# Designing a minibinder for a DUF4123 protein

The target is a DUF4123 domain-containing protein from Rhodanobacteraceae.

Target sequence: MRIVFKHEQQHIYAVLDGCMLAELPQRLQSSGCPCSCLFSGTLDPMLESAAPWLVELPAQAPFTRAILREVWNEHAGILLQTAAEIDLYTVRHHLRRFLRVSGPGGAPMLFRFYDPRAFRITVPRLRQADYKAFIGPLQGVFTEADDTVGALYFTADGAIEGQRLSFQLATTG

Starting binder sequence: MKTFPFDLDYKEVEEEAKKKNLDFFSDDDDDDDDDSEEEVTKKVVKKLKRGYIFQPLKSKAMRKIFKKI

Predicted structure:
Amino acid sequence: MRIVFKHEQQHIYAVLDGCMLAELPQRLQSSGCPCSCLFSGTLDPMLESAAPWLVELPAQAPFTRAILREVWNEHAGILLQTAAEIDLYTVRHHLRRFLRVSGPGGAPMLFRFYDPRAFRITVPRLRQADYKAFIGPLQGVFTEADDTVGALYFTADGAIEGQRLSFQLATTG
Amino acid sequence: MKTFPFDLDYKEVEEEAKKKNLDFFSDDDDDDDDDSEEEVTKKVVKKLKRGYIFQPLKSKAMRKIFKKI
Repeated sequence: MRIVFKHEQQHIYAVLDGCMLAELPQRLQSSGCPCSCLFSGTLDPMLESAAPWLVELPAQAPFTRAILREVWNEHAGILLQTAAEIDLYTVRHHLRRFLRVSGPGGAPMLFRFYDPRAFRITVPRLRQADYKAFIGPLQGVFTEADDTVGALYFTADGAIEGQRLSFQLATTG
Repeated sequence: MKTFPFDLDYKEVEEEAKKKNLDFFSDDDDDDDDDSEEEVTKKVVKKLKRGYIFQPLKSKAMRKIFKKI
């Protein structure tokens, strides 16, 4: 995972889909990695387990390598890159702005942007201003590619379709 | 409930989702007006697990849950 981690002045976060990862809240609690559910308030345990979770993935944590090997190319989440001063709370507050969007006729909808399949179809079709607002304080977002080769990397000033990056998440068993 | 006002061609997104065999939009059957909070939560979880790109929040019960979230 060294290509994703530019280490010295950056954080890597993941938004992980509890629907795709069994017992996600318990696994995150046991990991020791900073984490928070993107849904707020006191949640029914079934809803909490199915919710999207934000987690900081330190480059040196054993959990980081293990979870990325499990989730990559499994439609289970996306990765976020930030400058070092951008903490988990700032990222959570930002992402929550986009969980509920206005649909046709102004109807409120939950947007599952943390599903990389949804991300790849929706985000490149945003107007430039909305795209830049969505990237917001992030340096970039990494997603799986459709063909499962490498990653797509989305930045505020980059191509809205994302830039394909060559990196190895395929690891030894 | 506060939402972000995306300027998005939802019809174009729906067409692309169809090409990729992704579920674009939940067909929301909110004809249950006597469901308990537990039953509503189970319905919400089921819809989340279905993996729709967008999940409309049209029922009173869904709006109540996601307004609290």

All structures and outcomes here are model predictions, not experimental results.

## Trial 1: G51N

Does the replacement G51N render the binder less effective at binding the target? No, it is predicted to be about equally effective.

In a binder loop, G51 only grazes the target's R112 and D115. Asparagine adds a hydrogen bond to the target's R117, with no evident benefit. The starting design remains the incumbent, the best so far.

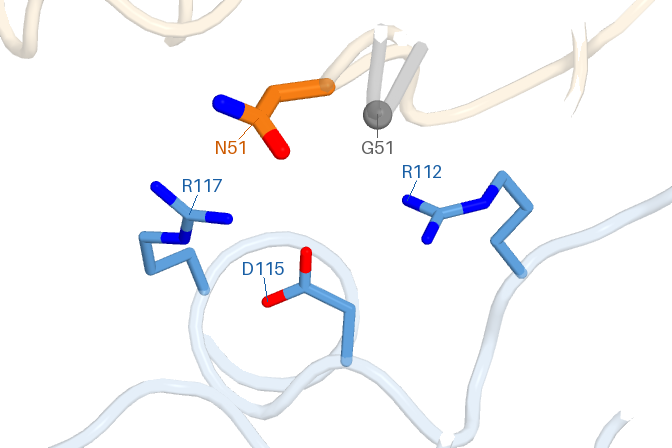
G51N near the target's R112, D115 and R117, with the old side chain gray, the new one orange and target residues blue. Here and below, any dashes link polar atoms that lie close in one sampled model; the text follows the consensus of the predictions, so the two can differ.

## Trial 2: L8W and Y10F

Does predicted binding rise after L8W and Y10F? Yes, it rises.

The binder's loop residue L8 touches the target's R125 and L126. Tryptophan keeps these, reaches V101, F111 and T122, and hydrogen-bonds to the T122 backbone. In the binder's first helix, F10 retains tyrosine's contacts with the target's G103, P104 and M109 but loses its hydrogen bond to the S102 backbone.

Fuller coverage of a largely nonpolar patch may explain the gain, though neither replacement can be credited alone. Both carry forward in the new incumbent.

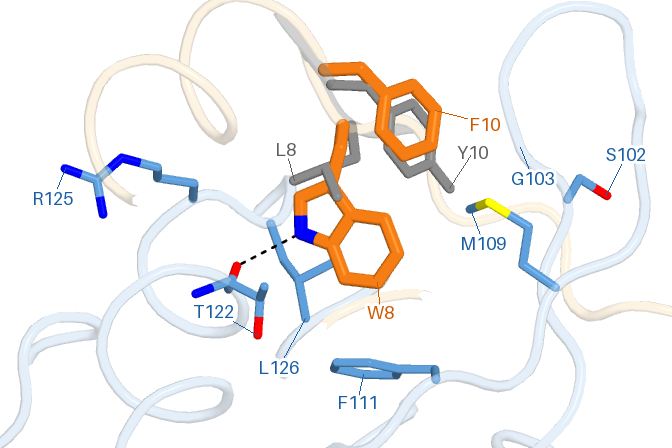
L8W and Y10F with the target's S102, G103, M109, F111, T122, R125 and L126.

## Trial 3: W8F and Q55I

Is the binder expected to bind better with W8F and Q55I? No, about the same.

The binder's F8 still meets the target's F111, T122 and L126, but gives up V101, R125 and the hydrogen bond. On the binder's strand, I55 preserves glutamine's contact and backbone hydrogen bond with the target's L110. A smaller ring at position 8 seems tolerable in this pairing. The incumbent stays.

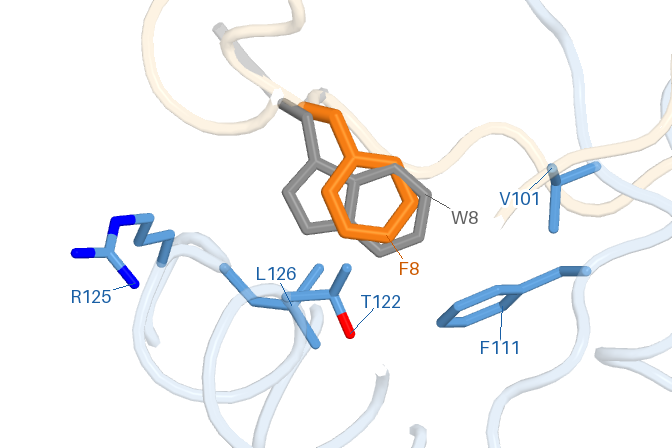
W8F with the target's V101, F111, T122, R125 and L126.

## Trial 4: I53Q

Is I53Q likely to hurt the interaction with the target? Yes, the prediction is that it does.

The binder's I53, just before the strand, rests against the target's helical A118 and I121. Glutamine keeps the backbone hydrogen bond to the target's R112 and still touches A118, but trades I121 for T122. A polar amide probably suits this nonpolar surface less well than isoleucine, which is retained.

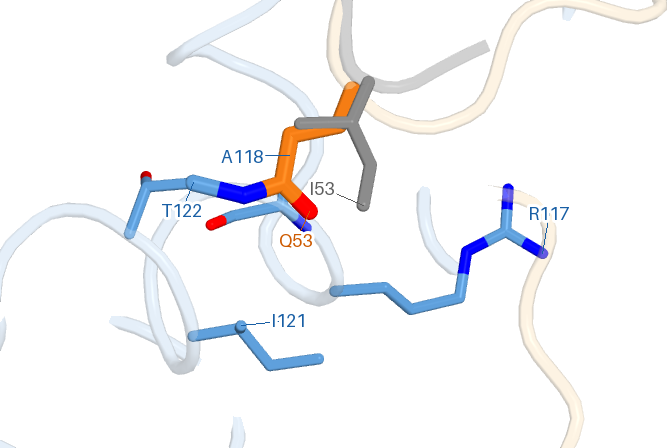
I53Q with the target's R117, A118, I121 and T122.

## Trial 5: F4D

For predicted binding, is the F4D variant an upgrade or a downgrade? A large downgrade.

In the binder's opening loop, F4 lies against the target's F98 and forms backbone hydrogen bonds with R100 and S102. Aspartate holds no lasting contact, and the binder's neighboring K2 and T3 lose contacts too. Swapping an aromatic ring for a small charged group appears to loosen the whole stretch, backbone included. The incumbent keeps F4.

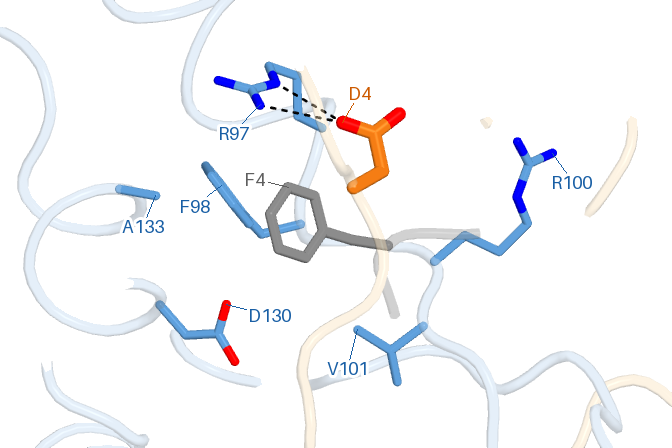
F4D with the target's R97, F98, R100, V101, D130 and A133.

## Trial 6: F25M

Does F25M make the binder less effective in the model? No, more effective.

The binder's loop residue F25 touches the target's M109. Methionine keeps that contact and also reaches P104. Its flexible, nonpolar chain may fit this surface better than a rigid ring. M25 joins W8 and F10 in the new incumbent.

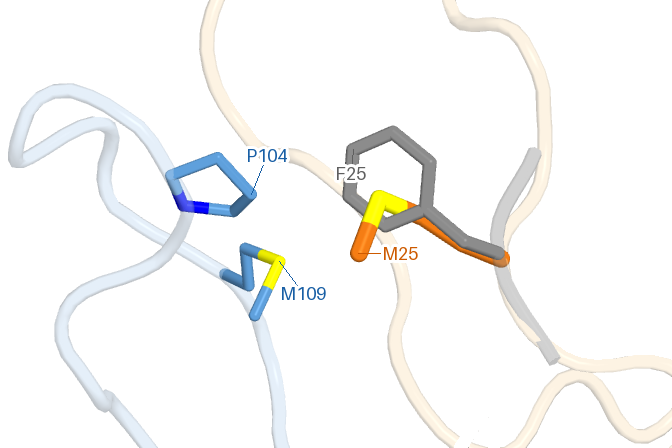
F25M with the target's P104 and M109.

## Trial 7: T3N and P5D

Does computed binding rise after T3N and P5D? No, it stays roughly flat.

Like threonine, the binder's N3 touches the target's R100, V101, S102 and P108, but its hydrogen bond moves from S102 to R100. Binder position 5 is only marginally in contact as either proline or aspartate, which may be why a charge is tolerated there. Neither replacement is kept.

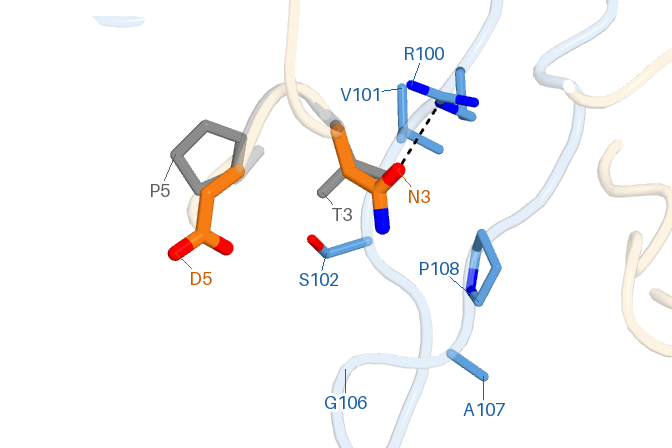
T3N and P5D with the target's R100, V101, S102, G106, A107 and P108.

## Trial 8: Y52S

Does the modelled binder bind better with Y52S? No, about the same.

The binder's loop residue Y52 hardly meets the target's R112. With serine, its backbone hydrogen-bonds to that arginine. The ring seems dispensable, and the incumbent is unchanged.

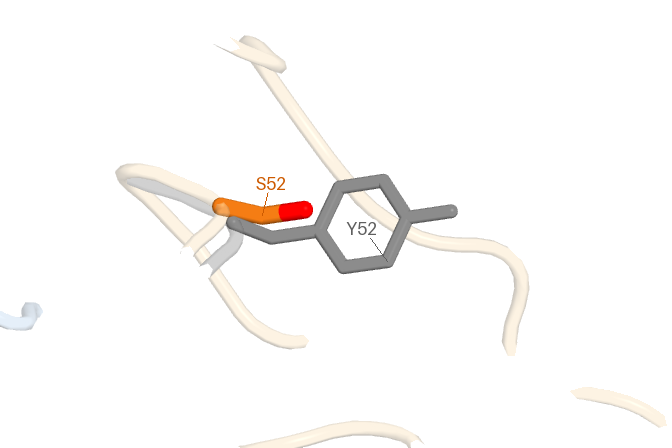
Y52S, with no target residue close enough to be drawn.

## Trial 9: L22E and M25Y

Are L22E and M25Y likely to hurt the interaction? Yes, they are predicted to weaken it.

The binder's loop residue L22 touches the target's R117. Glutamate keeps this and adds I121, bringing charge beside a nonpolar side chain without forming a salt bridge. The binder's Y25 meets the target's M109 but loses P104, resembling the earlier phenylalanine. The binder's W8 also loses contacts, including its hydrogen bond. Either replacement could be responsible, and both are dropped.

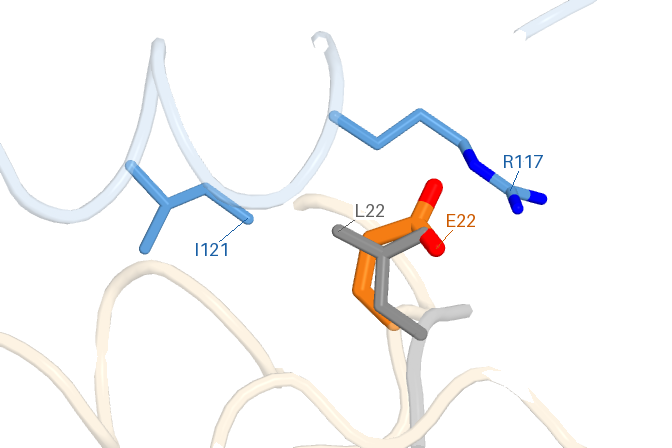
L22E with the target's R117 and I121.

## Trial 10: W8L and F10W

Is the variant with W8L and F10W a predicted upgrade or downgrade? Neither, it is a sideways move.

Back at leucine, binder position 8 touches only the target's R125 and L126. The binder's W10 covers the target's G103, P104 and M109, as phenylalanine does. The contacts do not explain why losing tryptophan's reach costs so little, but the result cautions against crediting W8 alone for trial 2. The incumbent stands.

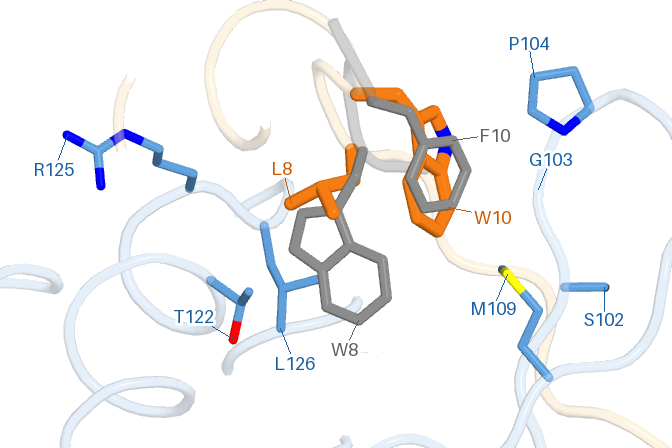
W8L and F10W with the target's S102, G103, P104, M109, T122, R125 and L126.

## Trial 11: K2M and K68Y

Do K2M and K68Y render the binder less effective? No, it is computed to be about as effective.

Binder position 2 hydrogen-bonds to the target's R100 through its backbone with either side chain. In the binder's last helix, Y68 keeps lysine's links to the target's S40 and L43, adds F39, L47 and a backbone hydrogen bond to R96, and loses the bond to T42. Contacts lost by the binder's L57 and I69 may offset these gains. Neither replacement carries forward.

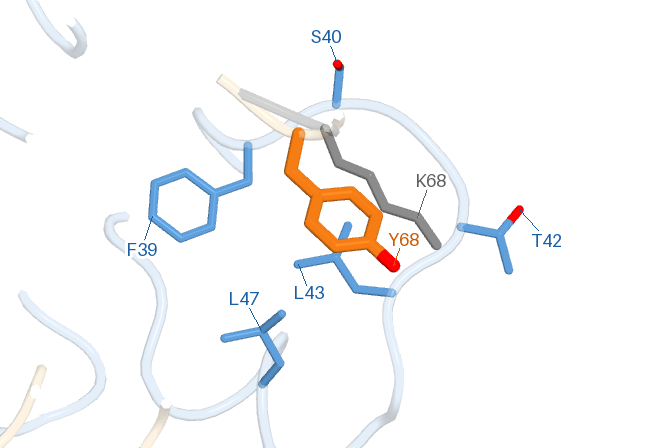
K68Y with the target's F39, S40, T42, L43 and L47.

## Trial 12: A17F and G51D

Does predicted binding rise after A17F and G51D? No, it falls sharply.

In the binder's first helix, A17 only brushes the target's I121. Phenylalanine presses against A118, I121 and T122, while the binder's E16 and I53 lose contact with I121. The binder's D51 exchanges glycine's backbone hydrogen bond to the target's R112 for salt bridges with R112 and R117, but sits near the negatively charged D115.

Crowding by the ring, charge repulsion or both could be the cause. Since asparagine is tolerated at position 51, losing glycine is a less likely explanation. The incumbent stays.

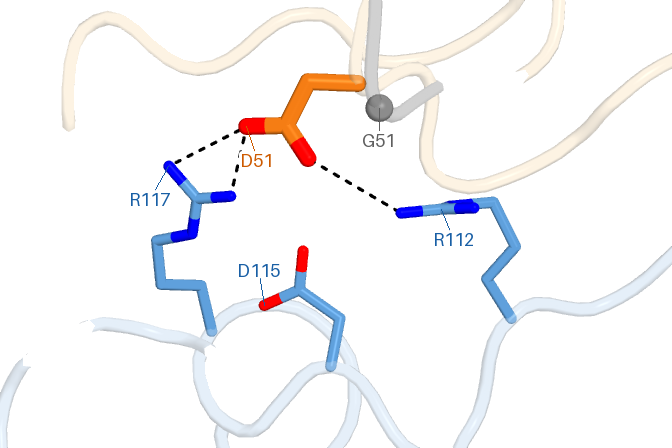
G51D with the target's R112, D115 and R117.

## Trial 13: W8H and V44L

Is the binder expected to bind better with W8H and V44L? No, worse.

The binder's H8 leaves tryptophan's patch entirely and touches only the target's R127, while the binder's K2 and F4 lose backbone hydrogen bonds to R100. In the binder's second helix, L44 turns valine's faint contact with the target's L47 into a firm one.

Histidine's polarity is a plausible cause, since variants with leucine or phenylalanine there hold up, but the replacements are not separated. Both are discarded.

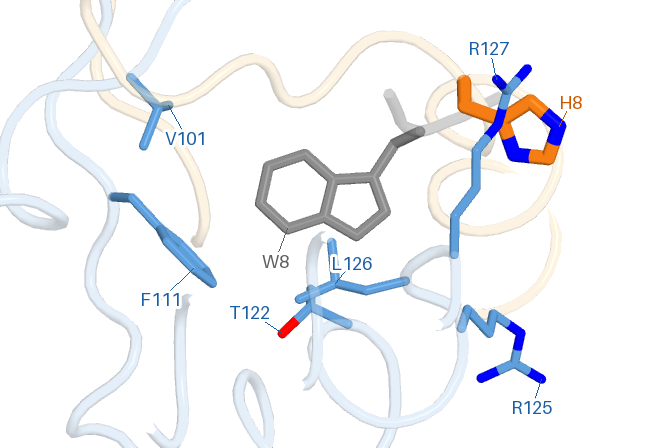
W8H with the target's V101, F111, T122, R125, L126 and R127.

## Trial 14: V45I

Is V45I likely to hurt the interaction? No, the modelled interaction stays about the same.

In the binder's second helix, valine and isoleucine both meet the target's M46, L47 and A50. Either branched side chain appears to suit this nonpolar surface. The incumbent keeps V45.

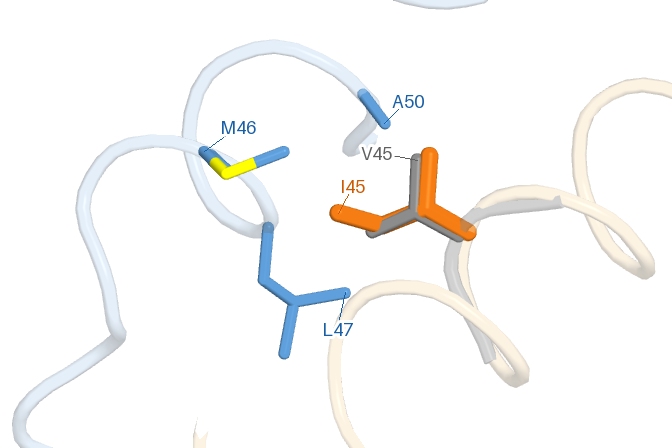
V45I with the target's M46, L47 and A50.

## Trial 15: M1F

For predicted binding, is M1F an upgrade or a downgrade? Neither, it comes out about level.

The binder's terminal M1 touches the target's R100 and P108, whereas phenylalanine keeps only R100. The P108 contact seems to matter little at this chain end. M1 remains.

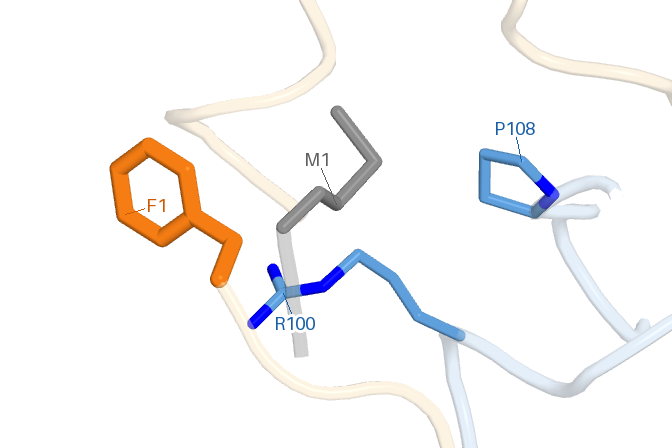
M1F with the target's R100 and P108.

## Trial 16: K49T

Does K49T make the binder less effective? No, it is predicted to perform about equally.

The binder's K49, in the second helix, reaches the target's C19, which the shorter threonine scarcely does. That contact apparently contributes little, and the incumbent holds.

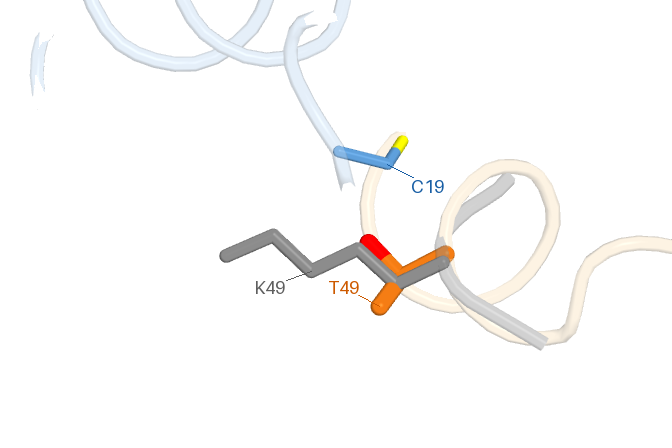
K49T with the target's C19.

## The final design

The overall best comes from trial 6 and carries L8W, Y10F and F25M. It is predicted to bind better than the starting design, and its modelled interface is a confident one.

Final binder sequence: MKTFPFDWDFKEVEEEAKKKNLDFMSDDDDDDDDDSEEEVTKKVVKKLKRGYIFQPLKSKAMRKIFKKI

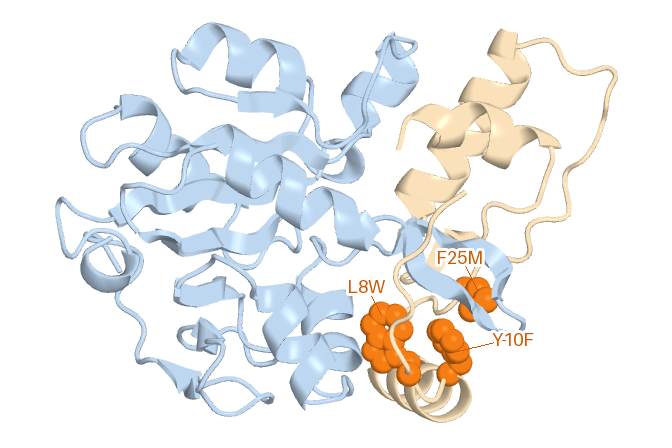
The final complex, with the target pale blue, the binder pale orange and the side chains that differ from the start as orange spheres.

## What this target wants from a binder

The predictions favor nonpolar side chains supported by backbone hydrogen bonds. The clearest cases are the binder's F4 against the target's F98, I53 against A118 and I121, and flexible M25 against P104 and M109. They also favor a sizable nonpolar residue at binder position 8, near the target's L126, with an aromatic ring at position 10.

Backbone bonds from the binder's F4, I53, Q55 and L57 hold the target's R100, S102, R112, L110 and P108. The binder's F6 and F54 cover the target's V101 and F111, and E12 and E16 form salt bridges with R125, though these four positions are never varied. Binder positions 1, 2, 3, 5, 45, 49, 52, 55 and 68 tolerate the replacements tried.

The predictions argue against aspartate at binder position 4 and glutamine at 53, and against the pairs A17F with G51D, L22E with M25Y, and W8H with V44L. They give no reliable reward for an extra hydrogen bond or salt bridge, and tend to favor designs that keep the existing nonpolar contacts intact.